Reworking a minibinder against a Prevotellaceae lipocalin-like domain

The surface this binder covers is mostly beta strand, with aromatic and leucine side chains set among acidic and basic ones. It belongs to a lipocalin-like domain-containing protein from Prevotellaceae, and the binder is a helical minibinder of 83 residues.

Target sequence: MKYLSILFAFMFCLSACELETSHNGKLDGWWLLTAVDTLQTGGHANVEAQQCTWAFQGRLLELRDVPGQRGDYLLSFAQHGEDLLLSHPYLSARDSGDIAVQTPQPLHPYGIQTLSEQFSIITIDRQCMVLTSASLRLYFRKL

Starting binder: SMEEILIVARLYEFASKPFEKVSDLRTEFQANQFIVYAKRKGFTEGAKEGEEILKNFLEAKTEEEKKKYFEQLKKLIIKYLSQ

Predicted complex (target, then binder):
């Protein structure tokens, strides 16, 4: 008899329902950016020491570095199948609320080159994620 | 877990700030993190309260109303993080 399997399926369904404001599946949580490939040149950079993180929650993506030396950014995101669209970046400033980001340079350490950026999700599982944009391939480890 | 540790740290950081220094987007982000945390910890009533406060915050028409729900969210977070 598979009561444990039925119980886990039931608990999973309840958890999904109770998290209804947004459920992003494997995307949800914290991702550490570890490496970046530059598609045009074939270049590869290990960037793990920069401690740049992506965190998906609800409809928002948070960009932050662990030491807290860069600003905190909040972006809208949308996922359609394997496509991930990032848009409307805001700097979450300490004393001024959200300030619309006007140029992409502050986002470059996070592997984002434009203010409205599209990625393809190449792989995603519980430990790793690989994204590509038109110019970069980004490698993440789940925290 | 590392994720839980990060959520708790970010929730305490959020709860330490006055309304005037926290954006609406940040409040929405942290409210959703709290709701997920509460559900994972089995704080079913806390999660439901969080969802209601977030809904009210997002629907608020004035800064005075937003501040009311922001303060309610902080109190709720502190209550359940101290569990």
């Amino acid at each position: 008899m598979k009561y444990l399997s039925i119980l886990f399926a039931f608990m999973f369904c309840l958890s999904a329902c109770e998290l209804e404001t947004s459920h992003n599946g494997k995307l949800d949580g914290w991702w550490l950016l570890t490496a970046v490939d530059t598609l045009q040149t074939g270049g590869h950079a290990n960037v793990e020491a920069q401690q740049c993180t992506w965190a998906f929650q609800g409809r928002l993506l948070e960009l932050r570095d662990v030491p807290g030396q860069r600003g905190d950014y909040l972006l809208s995101f949308a996922q359609h199948g394997e496509d991930l669209l990032l848009s409307h970046p805001y700097l979450s400033a300490r004393d001024s609320g959200d300030i619309a980001v006007q140029t992409p340079q502050p986002l470059h350490p996070y592997g984002i080159q434009t203010l409205s950026e599209q990625f393809s999700i190449i792989t995603i599982d519980r430990q790793c994620m690989v994204l590509t944009s038109a110019s970069l391939r980004l490698y993440f480890r789940k925290l | 877990s590392m994720e839980e540790i990060l959520i708790v740290a970010r929730l305490y950081e959020f709860a330490s700030k006055p309304f005037e220094k926290v954006s609406d987007l940040r409040t929405e982000f942290q409210a959703n993190q709290f709701i997920v945390y509460a559900k994972r910890k089995g704080f079913t009533e806390g999660a439901k309260e969080g969802e209601e406060i977030l809904k009210n915050f997002l629907e608020a028409k004035t800064e005075e109303e937003k501040k009311k729900y922001f303060e309610q969210l902080k109190k709720l977070i502190i209550k359940y993080l101290s569990q």

All structures and binding outcomes here come from computation, not measurement. Every swap is in the binder, and each candidate is compared with the parent sequence, meaning the best design so far.

1. The binder with E13->K, F29->Y and E51->N is a weaker predicted hit than the parent sequence. Reversing the charge at binder position 13 removes a salt bridge to target R64 and puts lysine near target R94. The new tyrosine keeps most of the phenylalanine's packing and hydrogen bonds to the backbone of target A55, while binder N51 only grazes the target. The charge reversal is a plausible cause, though it is not isolated.

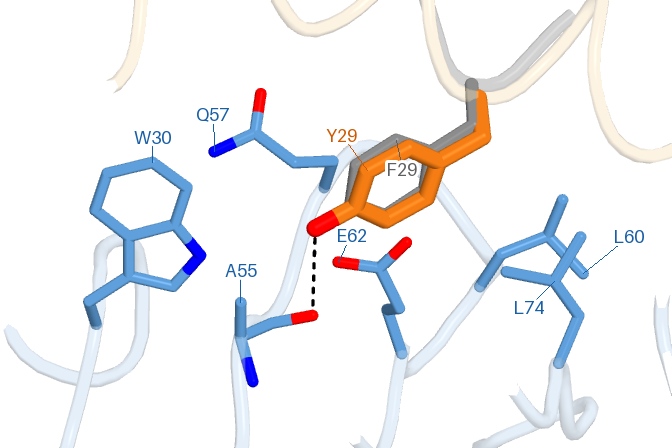
F29->Y beside target W30, A55, Q57, L60, E62 and L74, with the old side chain gray, the new one orange and target residues blue. In every panel, a dashed line is a polar contact in that particular model; the text goes by what most predictions agree on, which may be fewer bonds.

2. When S23->D and R26->H are introduced, the modelled complex is far weaker. Binder S23 hydrogen bonds to target D98, so aspartate brings like charges together, and nearby binder L25 loses its hold on that residue. Histidine reaches target D72 and S92 but gives up arginine's salt bridge to target E62. Both swaps seem poorly suited to this acidic patch.

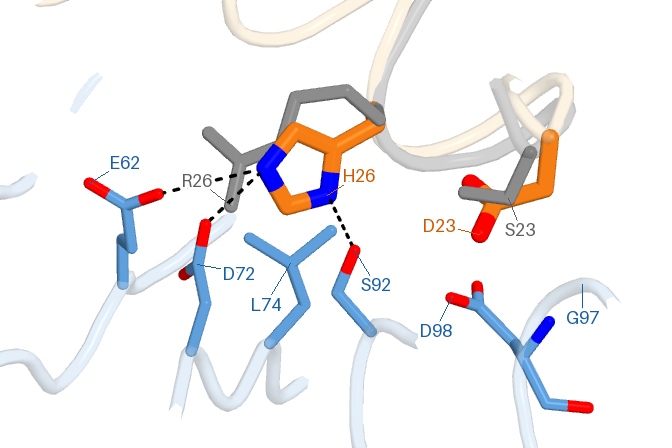
R26->H and S23->D among target E62, D72, S92 and D98.

3. Grafting F29->N and E51->M onto the parent sequence greatly loosens its predicted grip. Binder F29, in helix 2, lies against target A55, Q57, L60, E62 and L74. Asparagine hydrogen bonds to target E62 but keeps only the packing against L74, and the binder shifts. Since binder position 51 makes no lasting contact, losing the ring is the likelier cause.

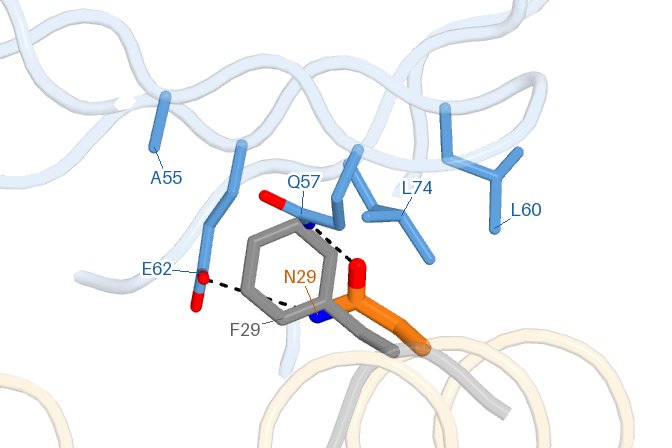
F29->N against target A55, Q57, L60, E62 and L74.

4. If the binder is edited by R10->Y and D24->P, it is expected to bind more strongly. In helix 1, binder R10 sits against the equally positive target R64. Tyrosine keeps that packing without the repulsion and adds target W30, which may explain the gain. Proline, like the aspartate it replaces, only brushes target D98, though it could steady the start of helix 2. Both swaps carry forward.

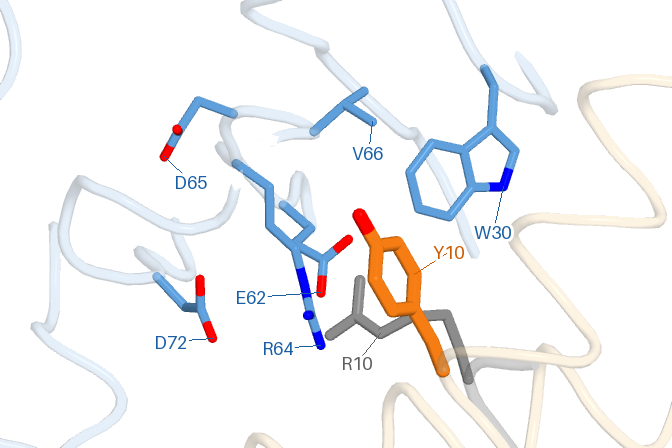
R10->Y near target W30, E62, R64 and V66.

5. The L6->F, E13->W and I35->L variant will presumably bind far more weakly than the parent sequence. Binder F6 adds contact with target L143, and position 35 stays off the interface. Tryptophan at binder position 13 finds no stable partner and forfeits the salt bridge to target R64. Together with candidate 1, this suggests that the glutamate is worth keeping.

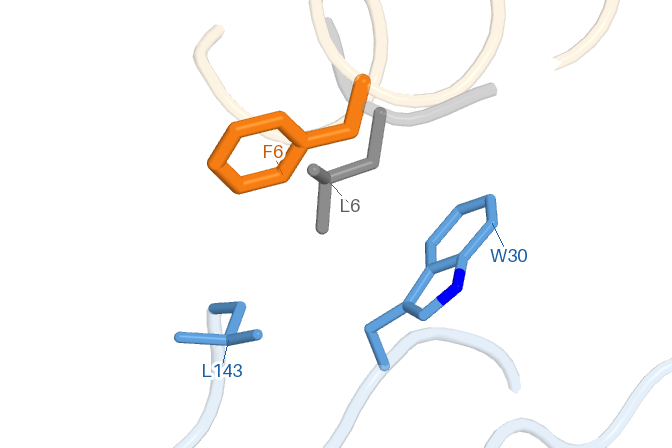
L6->F by target W30 and L143, with the old binder laid onto the new pose.

6. For the I7->M and R26->K variant, predicted binding strength grows. Lysine in helix 2 keeps the salt bridge to target E62 and adds one to target D72, apparently fitting this acidic pair better than arginine. Binder S23 also gains contact with target S92, and binder L25 with target L74, while methionine gives up isoleucine's contact with target W30. Both swaps join the parent sequence.

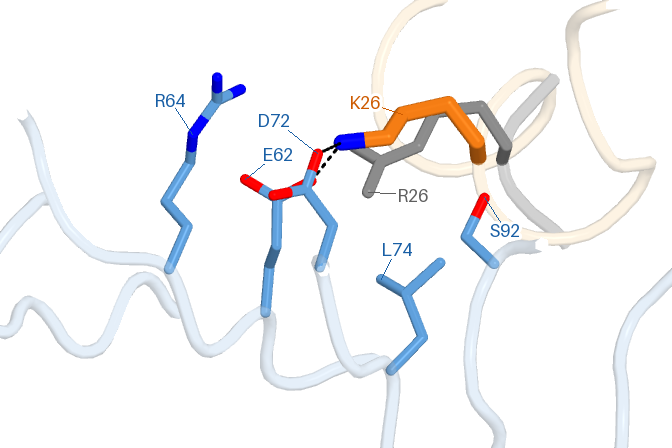
R26->K among target E62, R64, D72, L74 and S92.

7. With E20->K and I78->K, the binder is predicted to be a comparable hit to the parent sequence. Binder loop position 20 bonds to target S96 backbone to backbone, which lysine also does while adding target D95. A main-chain contact may care little about the side chain, and binder position 78 lies off the interface. Neither swap is kept.

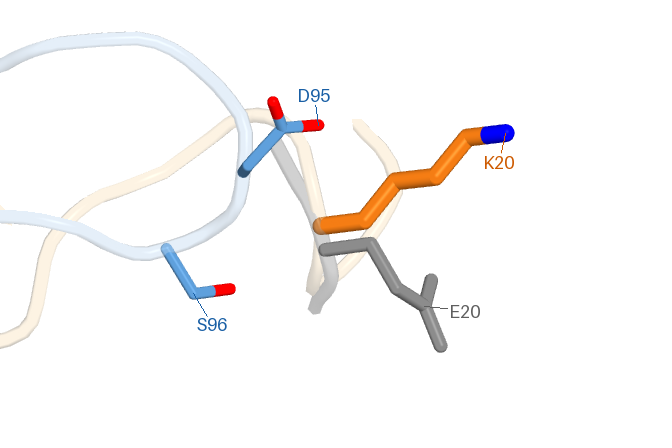
E20->K next to target D95 and S96.

8. When M2->F, E28->Q and V36->L go in, the computed complex is much weaker. Binder position 2 still rests on target L143, and position 36 still skims target Q57. Glutamine preserves the packing against target L60 but loses the salt bridge to target R59. That missing charge pair is the clearest suspect among these swaps.

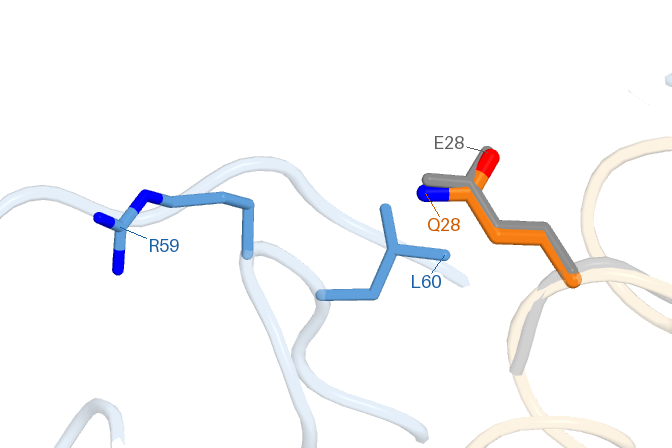
E28->Q beside target R59 and L60.

9. Putting L6->F, P24->N and F29->K onto the parent sequence sharply loosens its modelled grip. Binder F6 gains packing on target W30, V66 and L143, and binder N24 stays peripheral. Lysine forms a salt bridge with target E62 and a hydrogen bond with target Q57. As in candidate 3, new polar bonds appear to be poor compensation for the aromatic ring at binder position 29.

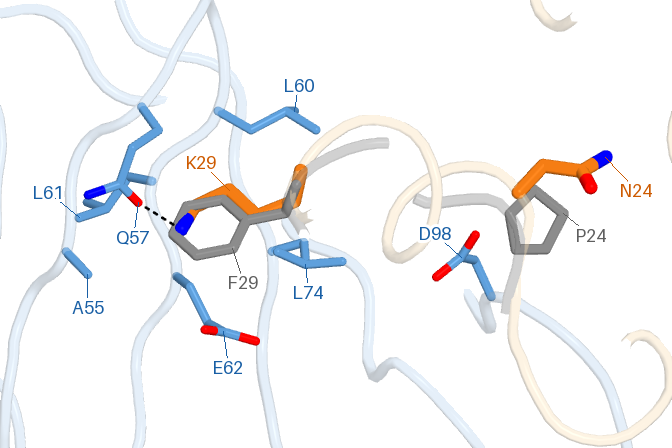
F29->K and P24->N with target Q57, L60, E62, L74 and D98.

10. Edited by M7->Y and V36->D, the binder is expected to bind about as strongly. Tyrosine picks up target W30 and a hydrogen bond to target Q57, but binder N32 and Q33 lose contacts with that same glutamine. Aspartate also touches it, while approaching the like-charged target D28. Gains and losses may cancel, and the parent sequence stands.

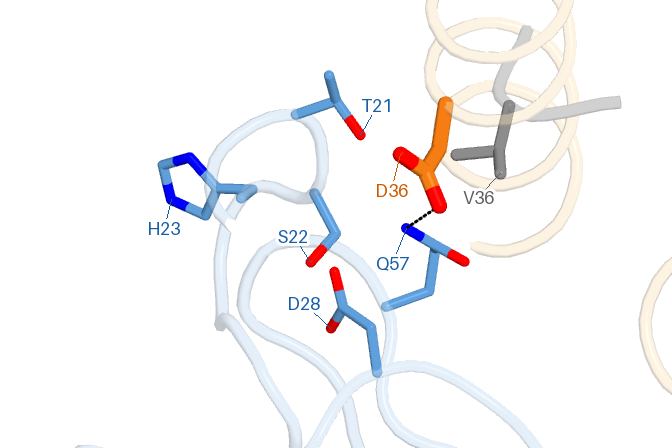
V36->D near target T21, S22, H23, D28 and Q57.

11. The Y10->Q and E20->K variant is predicted to bind more weakly than the parent sequence. Glutamine still touches target W30 but no longer lies against target R64. Binder K20, tolerated in candidate 7, this time loses the backbone bond to target S96. Either loss could contribute.

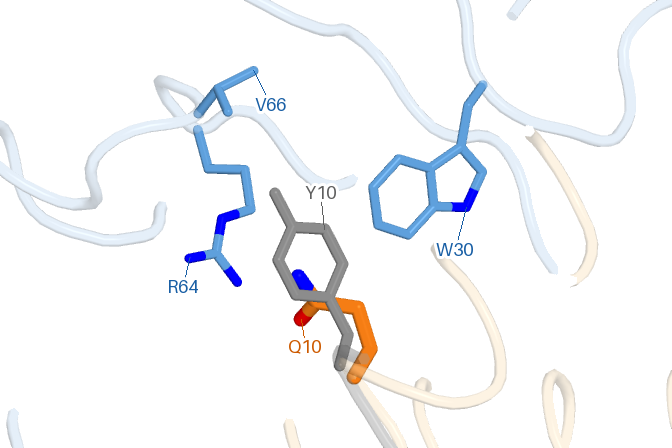
Y10->Q by target W30, R64 and V66.

12. For the Y10->S and Q33->R variant, computed binding strength stays about the same. Serine also loses target R64, while arginine in helix 2 trades a hydrogen bond to target Q57 for added packing on target W30. That may compensate, or tyrosine at binder position 10 may simply be dispensable. Neither swap carries forward.

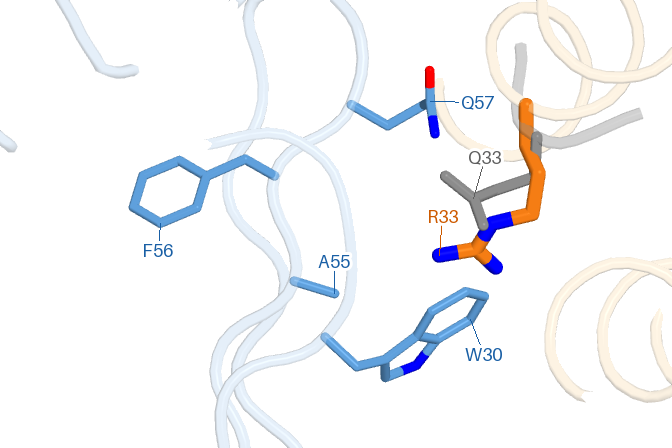
Q33->R against target W30, A55, F56 and Q57.

13. The binder with Y10->F and K26->F is a far weaker predicted hit. Binder F10 retains the packing on target W30 and R64. Binder F26 touches target L74 but cannot replace lysine's salt bridges to target E62 and D72, so removing that positive charge probably does most of the damage.

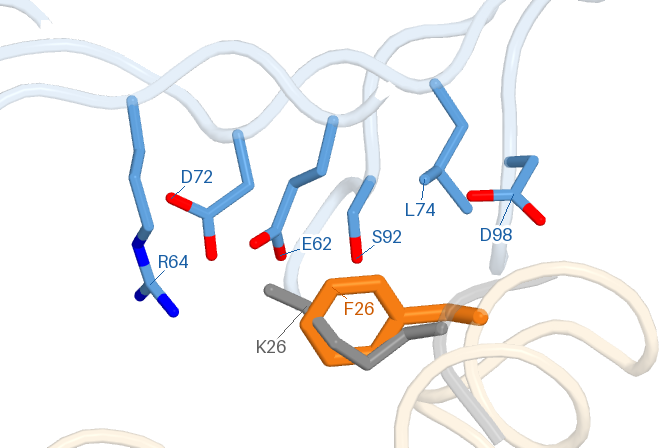
K26->F among target E62, R64, D72 and L74.

14. When A9->L, K21->G and Y37->W are introduced, the modelled complex is tighter. Binder K21 only skirts the target, whereas glycine makes a backbone hydrogen bond with target G97, perhaps because it lets the binder loop bend more freely. Binder Y10 also bonds to the backbone of target V66, and binder F29 reaches target W30. Binder L9 and W37 make no lasting target contact but could help through the fold. All three swaps are kept.

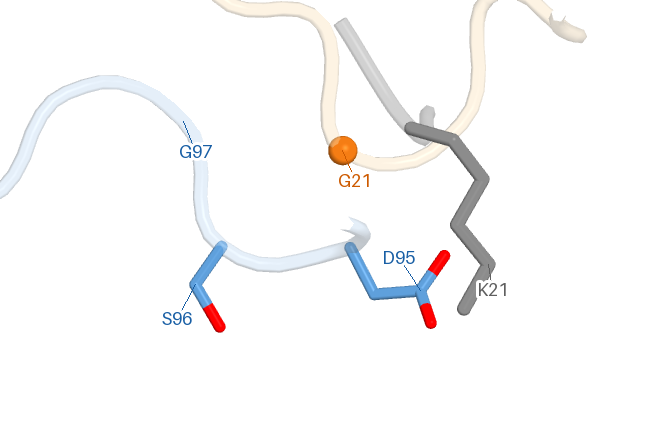
K21->G beside target D95, S96 and G97, with the old binder laid onto the new pose.

15. Grafting E3->S, P24->I and K39->F onto the parent sequence greatly loosens its predicted grip. Binder position 3 moves from target W30 to L143, the backbone of binder I24 bonds to target D98, and binder F39 stays clear. The binder shifts, losing the bridge from its K26 to target E62 and the bond from its Y10 to target V66. These losses may explain the drop, but which swap triggers them is unclear.

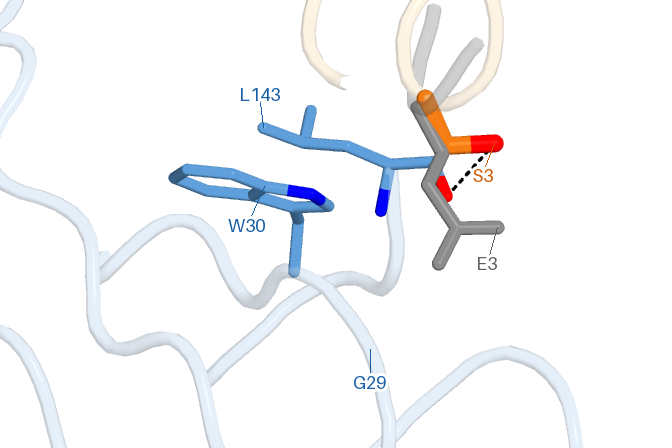
E3->S near target G29, W30 and L143.

16. If the binder takes K26->R and K48->Q, it is expected to bind less strongly. Arginine regains target L74 and S92 but drops the salt bridge to target D72, and the backbone bond from binder G21 to target G97 disappears. With binder position 48 off the interface, this supports the reading of candidate 6: side-chain shape seems to matter as well as charge.

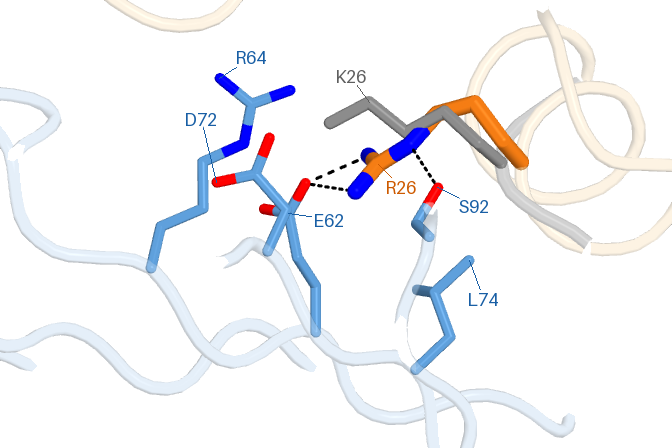
K26->R among target E62, R64, D72, L74 and S92.

17. The E3->Q, Y10->R and L25->I variant is predicted to show weaker binding than the parent sequence. Glutamine adds hydrogen bonds to the backbone of target W30 and L143. However, arginine restores the like-charge pairing with target R64, and isoleucine misses target Y90, which leucine reaches. These costs probably outweigh the new bonds, though their shares cannot be separated.

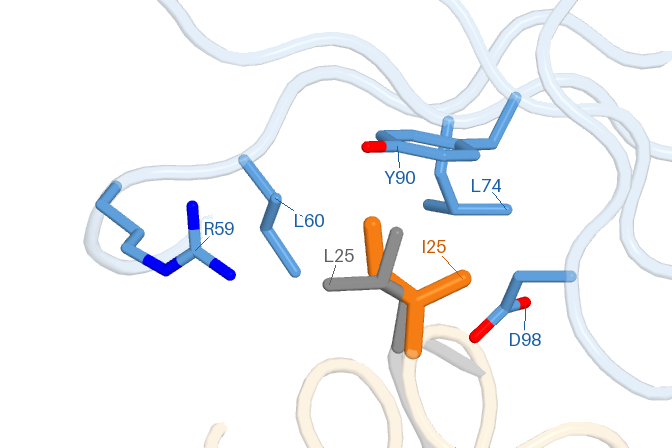
L25->I against target R59, L60, L74, Y90 and D98.

The best design overall is candidate 14, carrying I7->M, A9->L, R10->Y, K21->G, D24->P, R26->K and Y37->W. It is predicted to bind far better than the starting binder, with a confidently modelled interface.

Final binder: SMEEILMVLYLYEFASKPFEGVSPLKTEFQANQFIVWAKRKGFTEGAKEGEEILKNFLEAKTEEEKKKYFEQLKKLIIKYLSQ

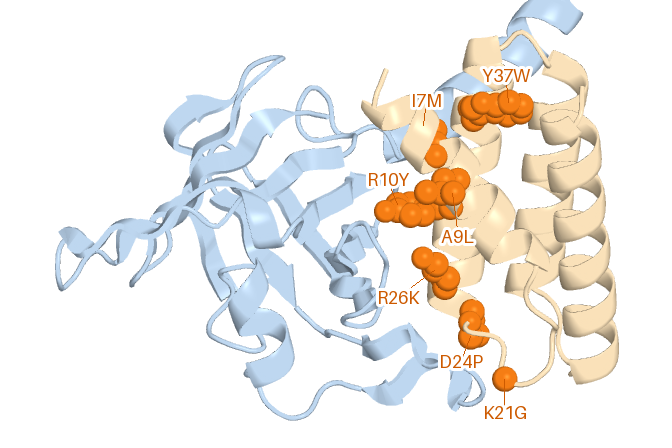
The whole final complex, with the target pale blue, the binder pale orange and side chains that differ from the start as orange spheres.

For this target, the predictions favor an interface built on binder helix 2, with aromatic F29 and aliphatic L25 covering the patch around target L60 and L74. Matched charges surround it: binder K26, in preference to arginine, pairs with target E62 and D72, binder E28 with target R59, and binder E13 with target R64. They also favor an uncharged residue at binder position 10, with tyrosine spanning target W30 and R64, and small residues in the binder loop, where G21 and S23 hydrogen bond to the target's S92 to D98 stretch.

Because the swaps come in groups, these preferences are inferences. On that basis, avoid positive charge facing target R64, an acid beside target D98, losing the salt bridges, and trading the ring of binder F29 for polar contacts.